The target is an alpha/beta hydrolase family protein from Rhodobacterales.

Target sequence: MRADVVFDGTQLRADLFNARATSLFVTFRQRLATPGAFDTPRPVRSFVDRGYAHLHLQARHNDWYINDETVALADTLRTVCQSYARVVGMGFSMGGYAALRFSSALGLRHLIAVSPQFSLSPKVVPQDRRYRDCAGGFDDALGDLAVHGRAALAGVVLFDPFKPLDRLNANLIAATFPRVQLCRLAGSGHPASRILREGGRFGALQALLLRGQVIPADVTALHRQSRRDSPLYWDQMAGIARRRGRPALAATAAARSKALGEASQTGQTPYSGRAPLDAKW

Starting binder: MKIDFSPFDFSDPKERKKIAKFIDKLLENGISADEINASISKSLRKKMILAGYDDDEASEKLDELQDEILF

Predicted structure:
């Protein structure tokens, strides 16, 4: 399947598959270890095979999509996306921020945002120092979600409540987007979809967007099912218990992680410790 | 040994330290984590039903909060 290039900038790019469809699924490239080039996007088959168009956005650098081309991209998105009856999206970290920032231009109806940031600005979120090396060109006004976000946007923010910075950003987002609900995935880490993906339930998470409505209960049910047999989950919980001075609880969680890891090596359980092939998709 | 979390006010942050100490004591005495989780779930569910949650809402809220209370 060949994409139509709908925005071909030096800093931002947008590619559109299956443009004649009536519903649109939007994805966003997240932060890269080695930025500086656009990838050739591939269609998300679970949506395109169901008759969705697929729009993929990319930032050349880890600038959270805030640069000299941001306004031009937003204008293009308004023009391209106004013809779709239904626009839904999913984004991770930097891509979750981008989904929120462009939600008005996209006409975004429903979103699954995984471990997103509210802002890269040191003035807006002084506590979150994780991405200061990317924040040099971040214009506070251009990146302000209260100004540029779609008030009618519905959906969920997935986060691990044991990750204080992800919790802080999620709370700021929910305070700004009144129809976006907090979805607490305890022990999931960053990104908060890790346990779901390793448990083979990422496809089920995506499928919630096909049904047109996403609520926290559906996602927490998937997380609960996935964490039950996850050595990664119990290893993270052991770490949390250690940091909180709970050695008996830590030993209990560590033993469960070890037992599940040994069962995985001899059985048919999902592969623990392997990163998903594509963190985006 | 009977495990009862009903005396605790889970909405009170000061009580979190007492709950954590009680959980640690139970684990140190050989009570399984599964039994502790079941008792927390029972106490929280009862309180949520009394507060007007239906069964499905109570179960959903428990899944959101139980690990945060335990850990």
């Amino acid at each position: 399947m060949r994409a139509d290039v709908v925005f071909d900038g030096t800093q931002l790019r947008a590619d559109l598959f299956n443009a004649r469809a009536t519903s649109l699924f939007v994805t966003f490239r997240q932060r890269l270890a080695t930025p500086g080039a656009f990838d050739t996007p591939r269609p998300v088959r679970s949506f395109v095979d169901r008759g969705y168009a697929h729009l993929h956005l990319q930032a050349r650098h880890n600038d959270w999509y805030i640069n000299d081309e941001t306004v031009a991209l937003a204008d293009t998105l308004r023009t391209v996306c106004q013809s779709y009856a239904r626009v839904v999206g999913m984004g991770f970290s930097m891509g979750g921020y981008a989904a929120l920032r462009f939600s008005s231009a996209l006409g975004l109806r429903h979103l699954i945002a995984v471990s997103p940031q509210f802002s890269l600005s040191p003035k807006v979120v002084p506590q979150d120092r994780r991405y200061r090396d990317c924040a040099g060109g971040f214009d506070d006004a251009l990146g302000d979600l209260a100004v540029h976000g779609r008030a009618a946007l519905a959906g969920v923010v997935l986060f691990d409540p044991f990750k204080p910075l992800d919790r802080l950003n999620a709370n700021l987002i929910a305070a700004t987007f009144p129809r976006v609900q907090l979805c607490r995935l305890a022990g999931s880490g960053h990104p908060a979809s890790r346990i779901l993906r390793e448990g083979g339930r990422f496809g089920a998470l995506q499928a919630l967007l096909l049904r047109g409505q996403v609520i926290p209960a559906d996602v927490t049910a998937l997380h609960r099912q996935s964490r039950r047999d996850s050595p990664l989950y119990w290893d993270q919980m052991a770490g949390i218990a250690r940091r909180r001075g709970r050695p008996a609880l830590a030993a209990t969680a560590a033993a469960r992680s070890k037992a599940l890891g040994e069962a995985s090596q001899t059985g048919q359980t999902p592969y623990s410790g392997r990163a998903p092939l594509d963190a985006k998709w | 040994m009977k495990i009862d979390f009903s005396p605790f006010d889970f909405s009170d942050p000061k009580e979190r330290k007492k709950i954590a100490k009680f959980i640690d004591k139970l684990l140190e005495n050989g009570i399984s984590a599964d039994e502790i989780n079941a008792s927390i779930s029972k106490s929280l569910r009862k309180k949520m039903i009394l507060a007007g949650y239906d069964d499905d809402e109570a179960s959903e809220k428990l899944d959101e909060l139980q690990d945060e209370i335990l850990f």

All structures and binding effects described here are computed predictions, not measurements.

## Design 1: E64W/D67S/E68Q/L70V

These mutations sit in the binder's helix 3. Glu64 grazes the target's Arg184 and Pro216, Asp67 pairs with Arg227 and hydrogen-bonds to Tyr233, Glu68 meets Pro161, Phe162 and Arg184, and Leu70 contacts Arg246 and Leu249.

With this set included, the binder is predicted to fall far short of the start, which remains the working design. No reliable pose emerges. Removing acids that pair with target arginines may contribute.

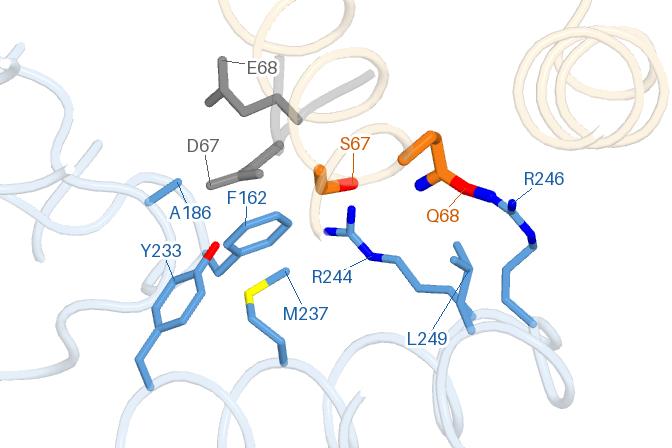
D67S/E68Q near the target's Phe162, Tyr233 and Arg244, with old side chains gray, new ones orange and target residues blue. Throughout, dashed lines are the polar contacts of just the one model drawn; the discussion ignores those that don't recur across predictions.

## Design 2: E60L/D67N/L70Y/F71M

Besides Asp67 and Leu70, this changes the binder's Glu60, which rests on the target's Ala217, and its terminal Phe71, which lies against Phe162, Trp234, Met237 and nearby nonpolar residues.

Here too, predicted binding suffers badly, so the start stays. The binder cannot be placed with confidence, though losing both a charge pair and an aromatic anchor is a plausible cause.

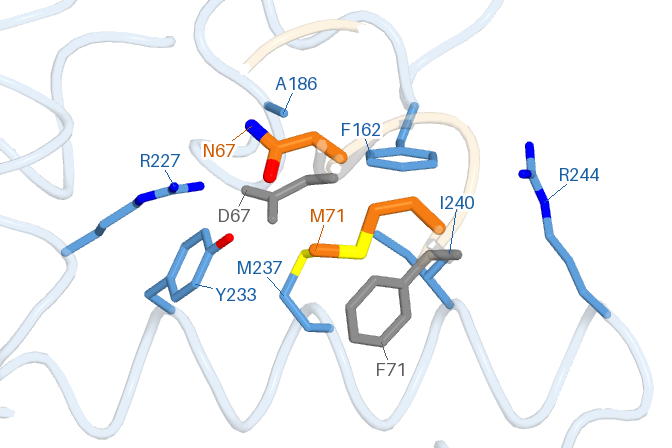
F71M/D67N, overlaid on the earlier pose, near the target's Phe162, Arg227 and Met237.

## Design 3: I23T/S59D/E60G

The binder's Ile23, in helix 1, only brushes the target's Arg246. In helix 3, Ser59 has no lasting contact and Glu60 sits on Ala217.

Applied to the working design, these mutations favor binding in the model and are carried forward. Thr23 hydrogen-bonds to the target's Arg246, Asp59 forms a salt bridge with Arg224, and Gly60 skims that same arginine. The pose also shifts, bringing the binder's Asn37 onto Arg228 and taking Glu68 off Pro161 and Phe162. The new polar contacts could help, but no single mutation can be credited.

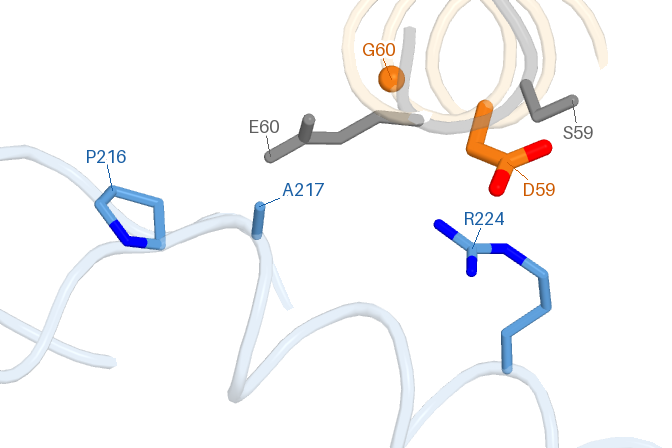
E60G/S59D beside the target's Pro216, Ala217 and Arg224.

## Design 4: N37Q/E68D/L70R/F71L

In the shifted pose, the binder's Asn37 touches the target's Arg228 and Glu68 makes a backbone hydrogen bond to Arg244. Leu70 occupies the patch around Phe162, Met237 and Ile240, while Phe71 contacts Arg228 and Leu249.

Predicted binding with this set worsens sharply, and it is dropped. There is no trustworthy pose, but an arginine at 70 seems ill suited to a greasy patch bordered by positive charge.

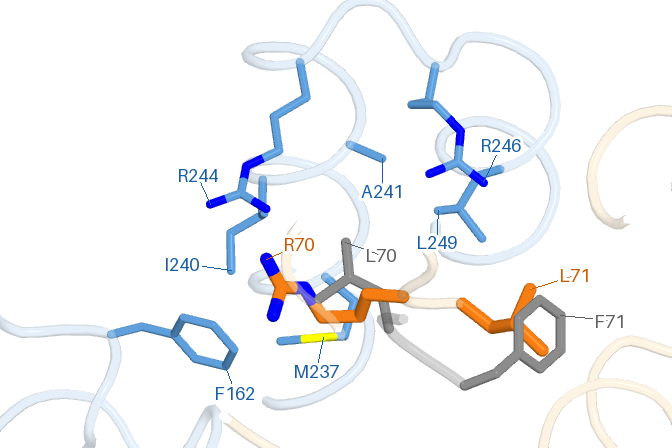
L70R/F71L near the target's Phe162, Met237, Ile240 and Leu249.

## Design 5: A33P/N37M/A38D/G60E

In the binder's helix 2, Ala33 grazes the target's Thr252, Asn37 lies on Arg228, and Ala38 has no steady partner. Gly60, in helix 3, is barely in reach of Arg224.

With these included, the binder is expected to outbind the working design, and replaces it. Pro33 nestles against the target's Trp234 and Thr252, Met37 stays on Arg228, and Asp38 adds a salt bridge to it. The restored Glu60 hydrogen-bonds to Thr220, and the binder's Asp67 and Phe71 settle onto Phe162. Together, the added packing and charge pairing probably outweigh the hydrogen bonds lost at Arg244 and Arg246.

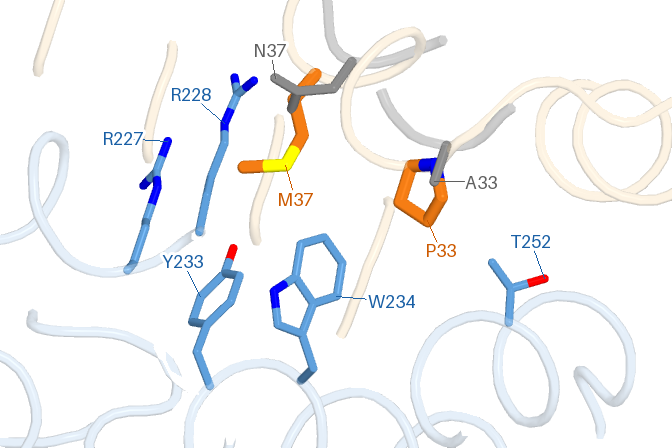
N37M/A33P near the target's Arg228, Trp234 and Thr252.

## Design 6: T23Y

The binder's Thr23 now makes only glancing contact with the target's Arg246.

With this mutation, computed binding improves, and Tyr23 joins the working design. The ring itself only brushes the target's Arg246 and Leu249, so direct contact explains little. The benefit may come from reseating helix 1, since the binder's Leu27 gains Thr252 and Glu28 gains Ala248. In helix 2, Asp34 trades packing on Trp234 for Arg228, which Met37 leaves.

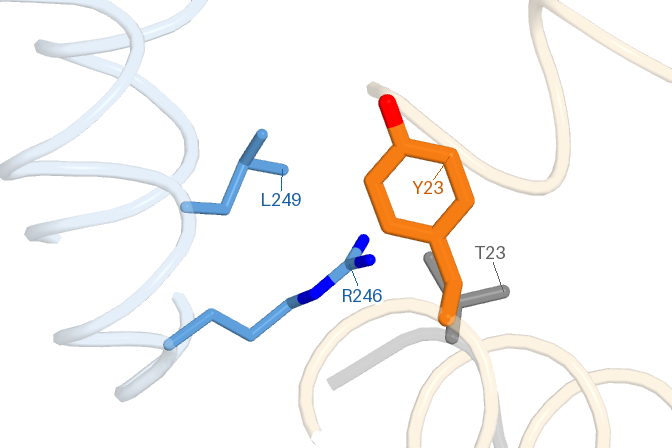
T23Y beside the target's Arg246 and Leu249.

## Design 7: D67H

The binder's Asp67, late in helix 3, packs against the target's Phe162 and Ala186.

Applied to the working design, D67H strongly disfavors predicted binding and is not kept. His67 retains those contacts, reaches the target's Met237, and hydrogen-bonds to Tyr233 and, through the backbone, Arg244. However, the binder's Leu70 comes off Met237 and Leu249, and Ile69 loses its backbone bond to Arg246. The ring may displace the binder's tail, and it also removes a negative charge from a basic neighborhood. A residue can gain contacts while the interface as a whole loses out.

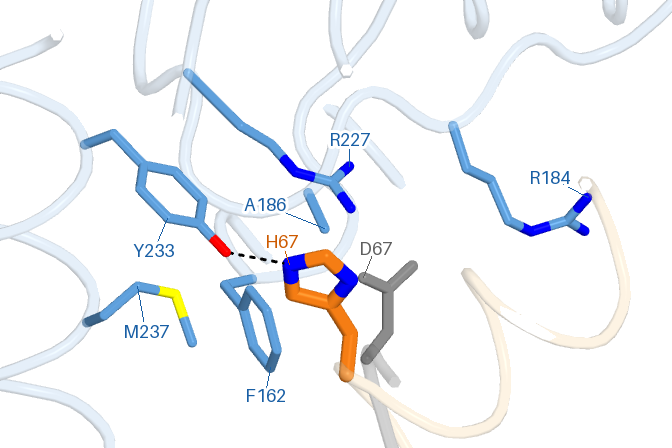
D67H among the target's Phe162, Ala186, Tyr233 and Met237.

## Design 8: D24T/E28Q/D34S/L70F

The binder's Asp24 pairs with the target's Arg246, Glu28 rests on Ala248, Asp34 bridges Arg228 and Arg256, and Leu70 packs on Met237 and Leu249.

Modelled binding with these mutations is far worse, and the working design stands. No dependable pose is found. Stripping acids from helices 1 and 2 is a likely cause, although the bulkier Phe70 could also matter.

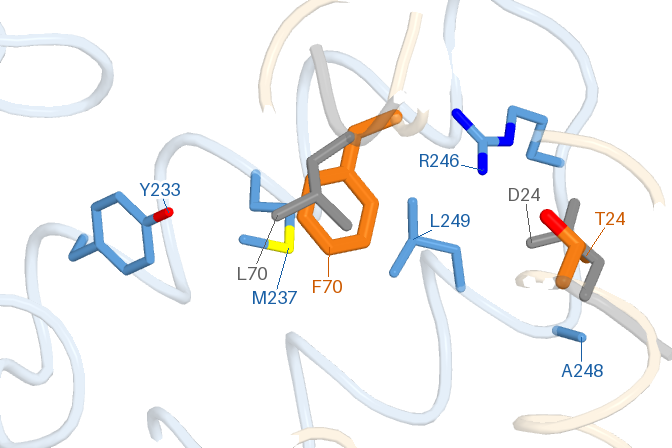
L70F/D24T, overlaid on the earlier pose, near the target's Met237, Arg246 and Leu249.

## Design 9: A20M/D38Q/D63S

The binder's Ala20, in helix 1, grazes the target's Arg246. Asp38 pairs with Arg228, and Asp63, in helix 3, with both Arg224 and Arg227.

Carrying this set, the binder is predicted to underperform the working design by a wide margin, so it is discarded. Met20 packs on the target's Arg246, but Gln38 has no stable partner and Ser63 hardly reaches Arg224. The binder's Asp67 picks up Arg227, apparently too little to make up for the lost salt bridges.

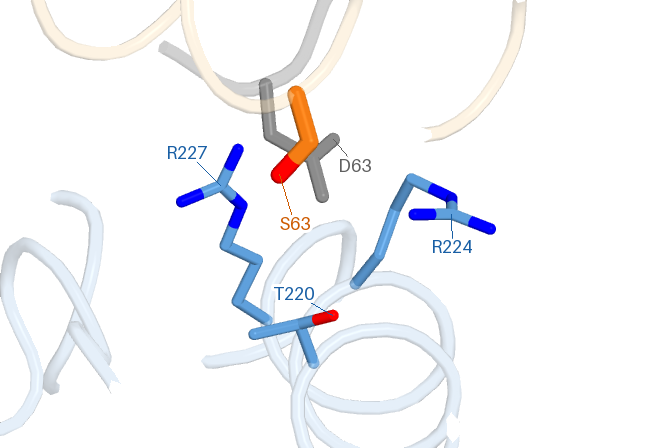
D63S facing the target's Thr220, Arg224 and Arg227.

## Design 10: D38A/D59N/I69L/F71Y

The binder's Asp38 and Asp59 pair with the target's Arg228 and Arg224, respectively, and Ile69's backbone bonds to Arg246. Phe71 now fills a pocket lined by Phe162, Ala186, Gly187, Tyr233, Gln236, Met237 and Ile240.

With these changes, predicted binding suffers heavily, and none is kept. Both salt bridges vanish, while Leu69 preserves the backbone bond. Tyr71 still bonds to the target's Arg244 but packs only on Phe162, suggesting that its hydroxyl fits the pocket poorly. Either the lost charges or the lost packing could be responsible.

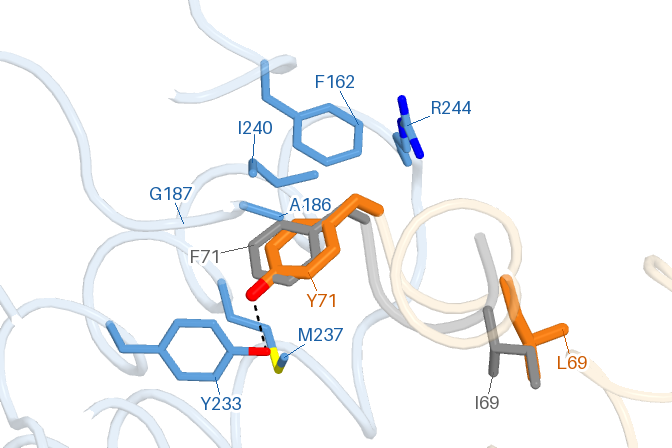
F71Y/I69L near the target's Phe162, Tyr233, Met237 and Arg244.

## Design 11: D38E/I69W/L70F/F71L

This changes the binder's Asp38, partner of the target's Arg228, and the whole tail: Ile69 at Arg246, Leu70 on Met237 and Leu249, and Phe71 in its pocket.

The combination strongly disfavors binding in the model and is set aside. Glu38 keeps the charge yet fails to hold the target's Arg228. Phe70 takes over Trp69's backbone bond to Arg246 but loses the leucine's packing, and Leu71 covers only part of the pocket. Side-chain length and shape appear to matter even when the general chemistry is preserved.

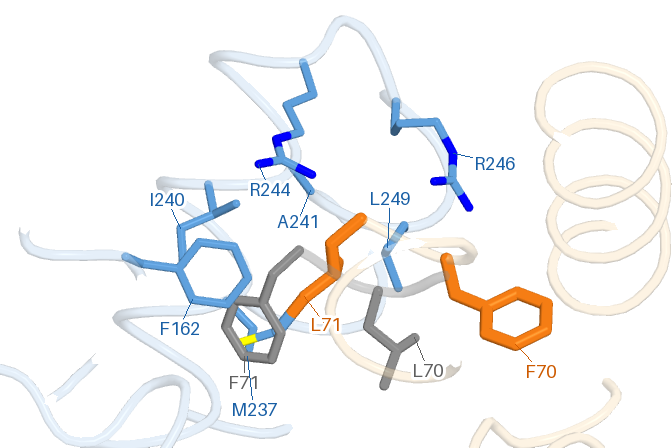
F71L/L70F near the target's Phe162, Met237, Ile240 and Arg246.

## Design 12: D59E

The binder's Asp59 packs against the target's Arg224 and forms a salt bridge with it.

Predicted binding with D59E worsens greatly, so Asp59 stays. Glu59 makes the same contacts, leaving no local explanation. Farther along, the binder's Leu70 loses the target's Leu249, and Phe71 loses Gly187 and Gln236. Perhaps accommodating the longer side chain nudges helix 3 and loosens the tail.

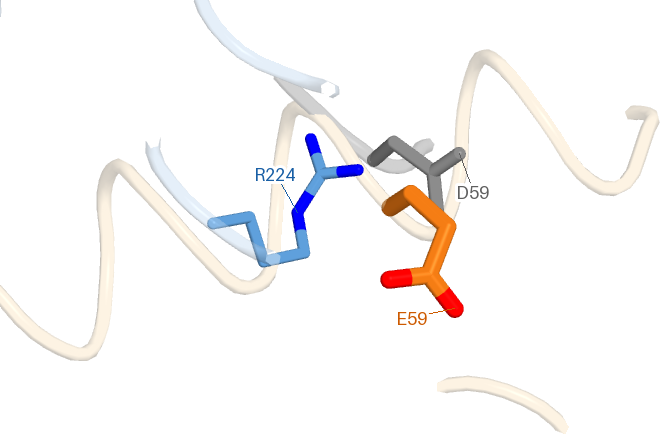
D59E beside the target's Arg224.

## Design 13: Y23W/D34N/F71R

The binder's Tyr23 brushes the target's Arg246 and Leu249, Asp34 bridges Arg228 and Arg256, and Phe71 holds the pocket by Phe162.

With this trio, the binder is expected to trail far behind the working design, which is retained. The model gives no convincing pose. Neutralizing Asp34 and putting a positive charge in a largely nonpolar pocket are both reasonable suspects.

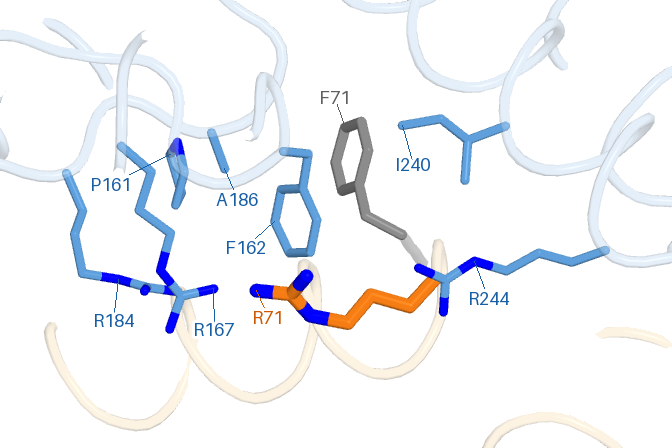
F71R, overlaid on the earlier pose, near the target's Phe162, Arg184, Ile240 and Arg244.

## Design 14: D59S

This mutation returns the binder's Asp59, paired with the target's Arg224, to its original serine.

Predicted binding is essentially unaffected, and the working design keeps Asp59. Ser59 barely reaches the target's Arg224, so this salt bridge looks dispensable, possibly because the binder's Glu60 and Asp63 engage the same arginine. Taken with D59E, this suggests that a short side chain matters more here than charge.

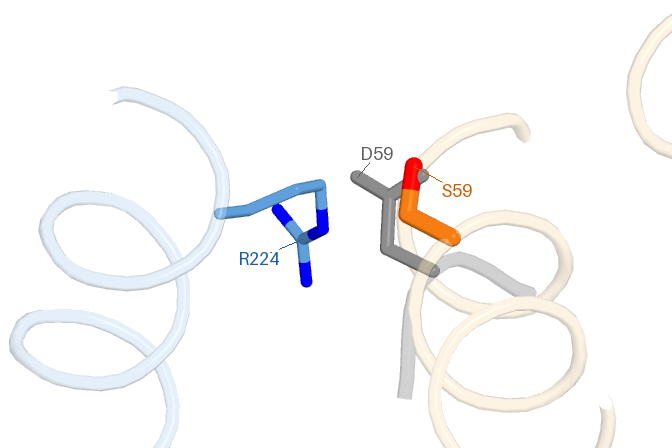
D59S beside the target's Arg224.

## Design 15: P33W/D38Q/F71W

The binder's Pro33 sits on the target's Trp234 and Thr252, Asp38 pairs with Arg228, and Phe71 fills the pocket.

Applied together, these mutations are computed to disfavor binding heavily, and are not adopted. Trp33 extends to the target's Arg256. Trp71 packs broadly, but moves from Ala186 and Gly187 toward Trp234, Ala241 and Leu249. Meanwhile, Gln38 and Asp34 both lose Arg228, a cost that the larger rings seemingly cannot repay.

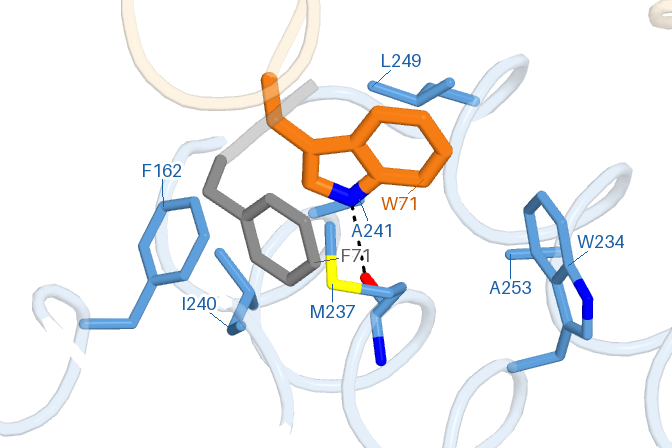
F71W among the target's Phe162, Trp234, Met237 and Leu249.

## Design 16: A20H/D34K/D38P

The binder's Ala20 lies at the edge of the target's Arg246. Asp34 and Asp38 both pair with Arg228, and Asp34 also with Arg256.

Predicted binding with this set falls steeply, leaving the working design unchanged. No pose can be assigned with confidence. Lys34 would likely repel the target's arginines, while Pro38 removes an acid and may distort helix 2.

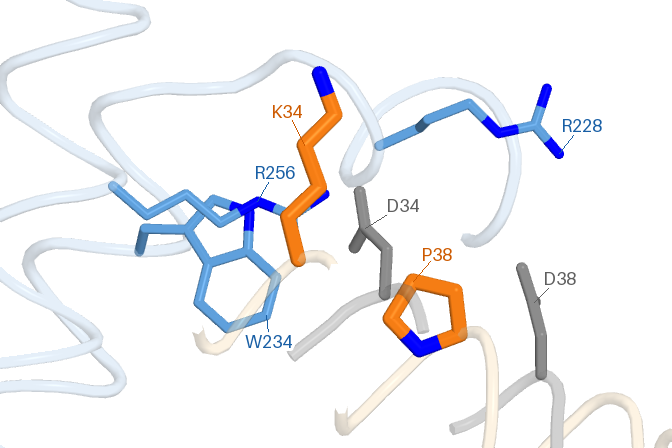
D34K/D38P near the target's Arg228, Trp234 and Arg256.

## What this target wants

The best binder overall is design 6, which differs from the start by I23Y/A33P/N37M/A38D/S59D. It is predicted to bind far better, with a confidently modelled interface.

Final binder: MKIDFSPFDFSDPKERKKIAKFYDKLLENGISPDEIMDSISKSLRKKMILAGYDDDEADEKLDELQDEILF

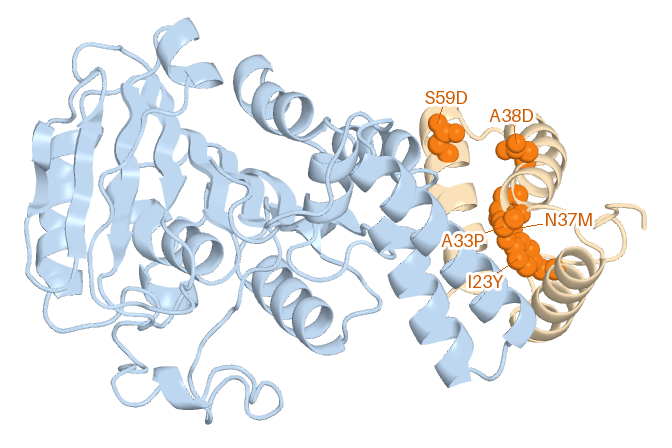
The final complex, with the target pale blue, the binder pale orange and side chains that differ from the start as orange spheres.

The predictions favor acidic binder residues facing the target's arginines: Asp24 at Arg246, Asp34 at Arg228 and Arg256, Asp38 at Arg228, Glu60 at Arg224, and Asp63 at Arg224 and Arg227. They also favor a snug nonpolar tail, with Leu70 on the target's Met237 and Leu249, Phe71 in the pocket around Phe162 and Ile240, and backbone bonds to Arg244 and Arg246. The binder's Leu27 and Pro33 add packing around the target's Thr252. These preferences rest on modelled contacts and combined mutations, so their individual weights are uncertain.

The single mutations give firmer guidance, favoring tyrosine over threonine at binder position 23, aspartate over histidine at 67, and a short residue, aspartate or serine, over glutamate at 59. Overall, the predictions argue against stripping the acids from helix 2, introducing positive charge at the interface, or reshaping Leu70 and Phe71.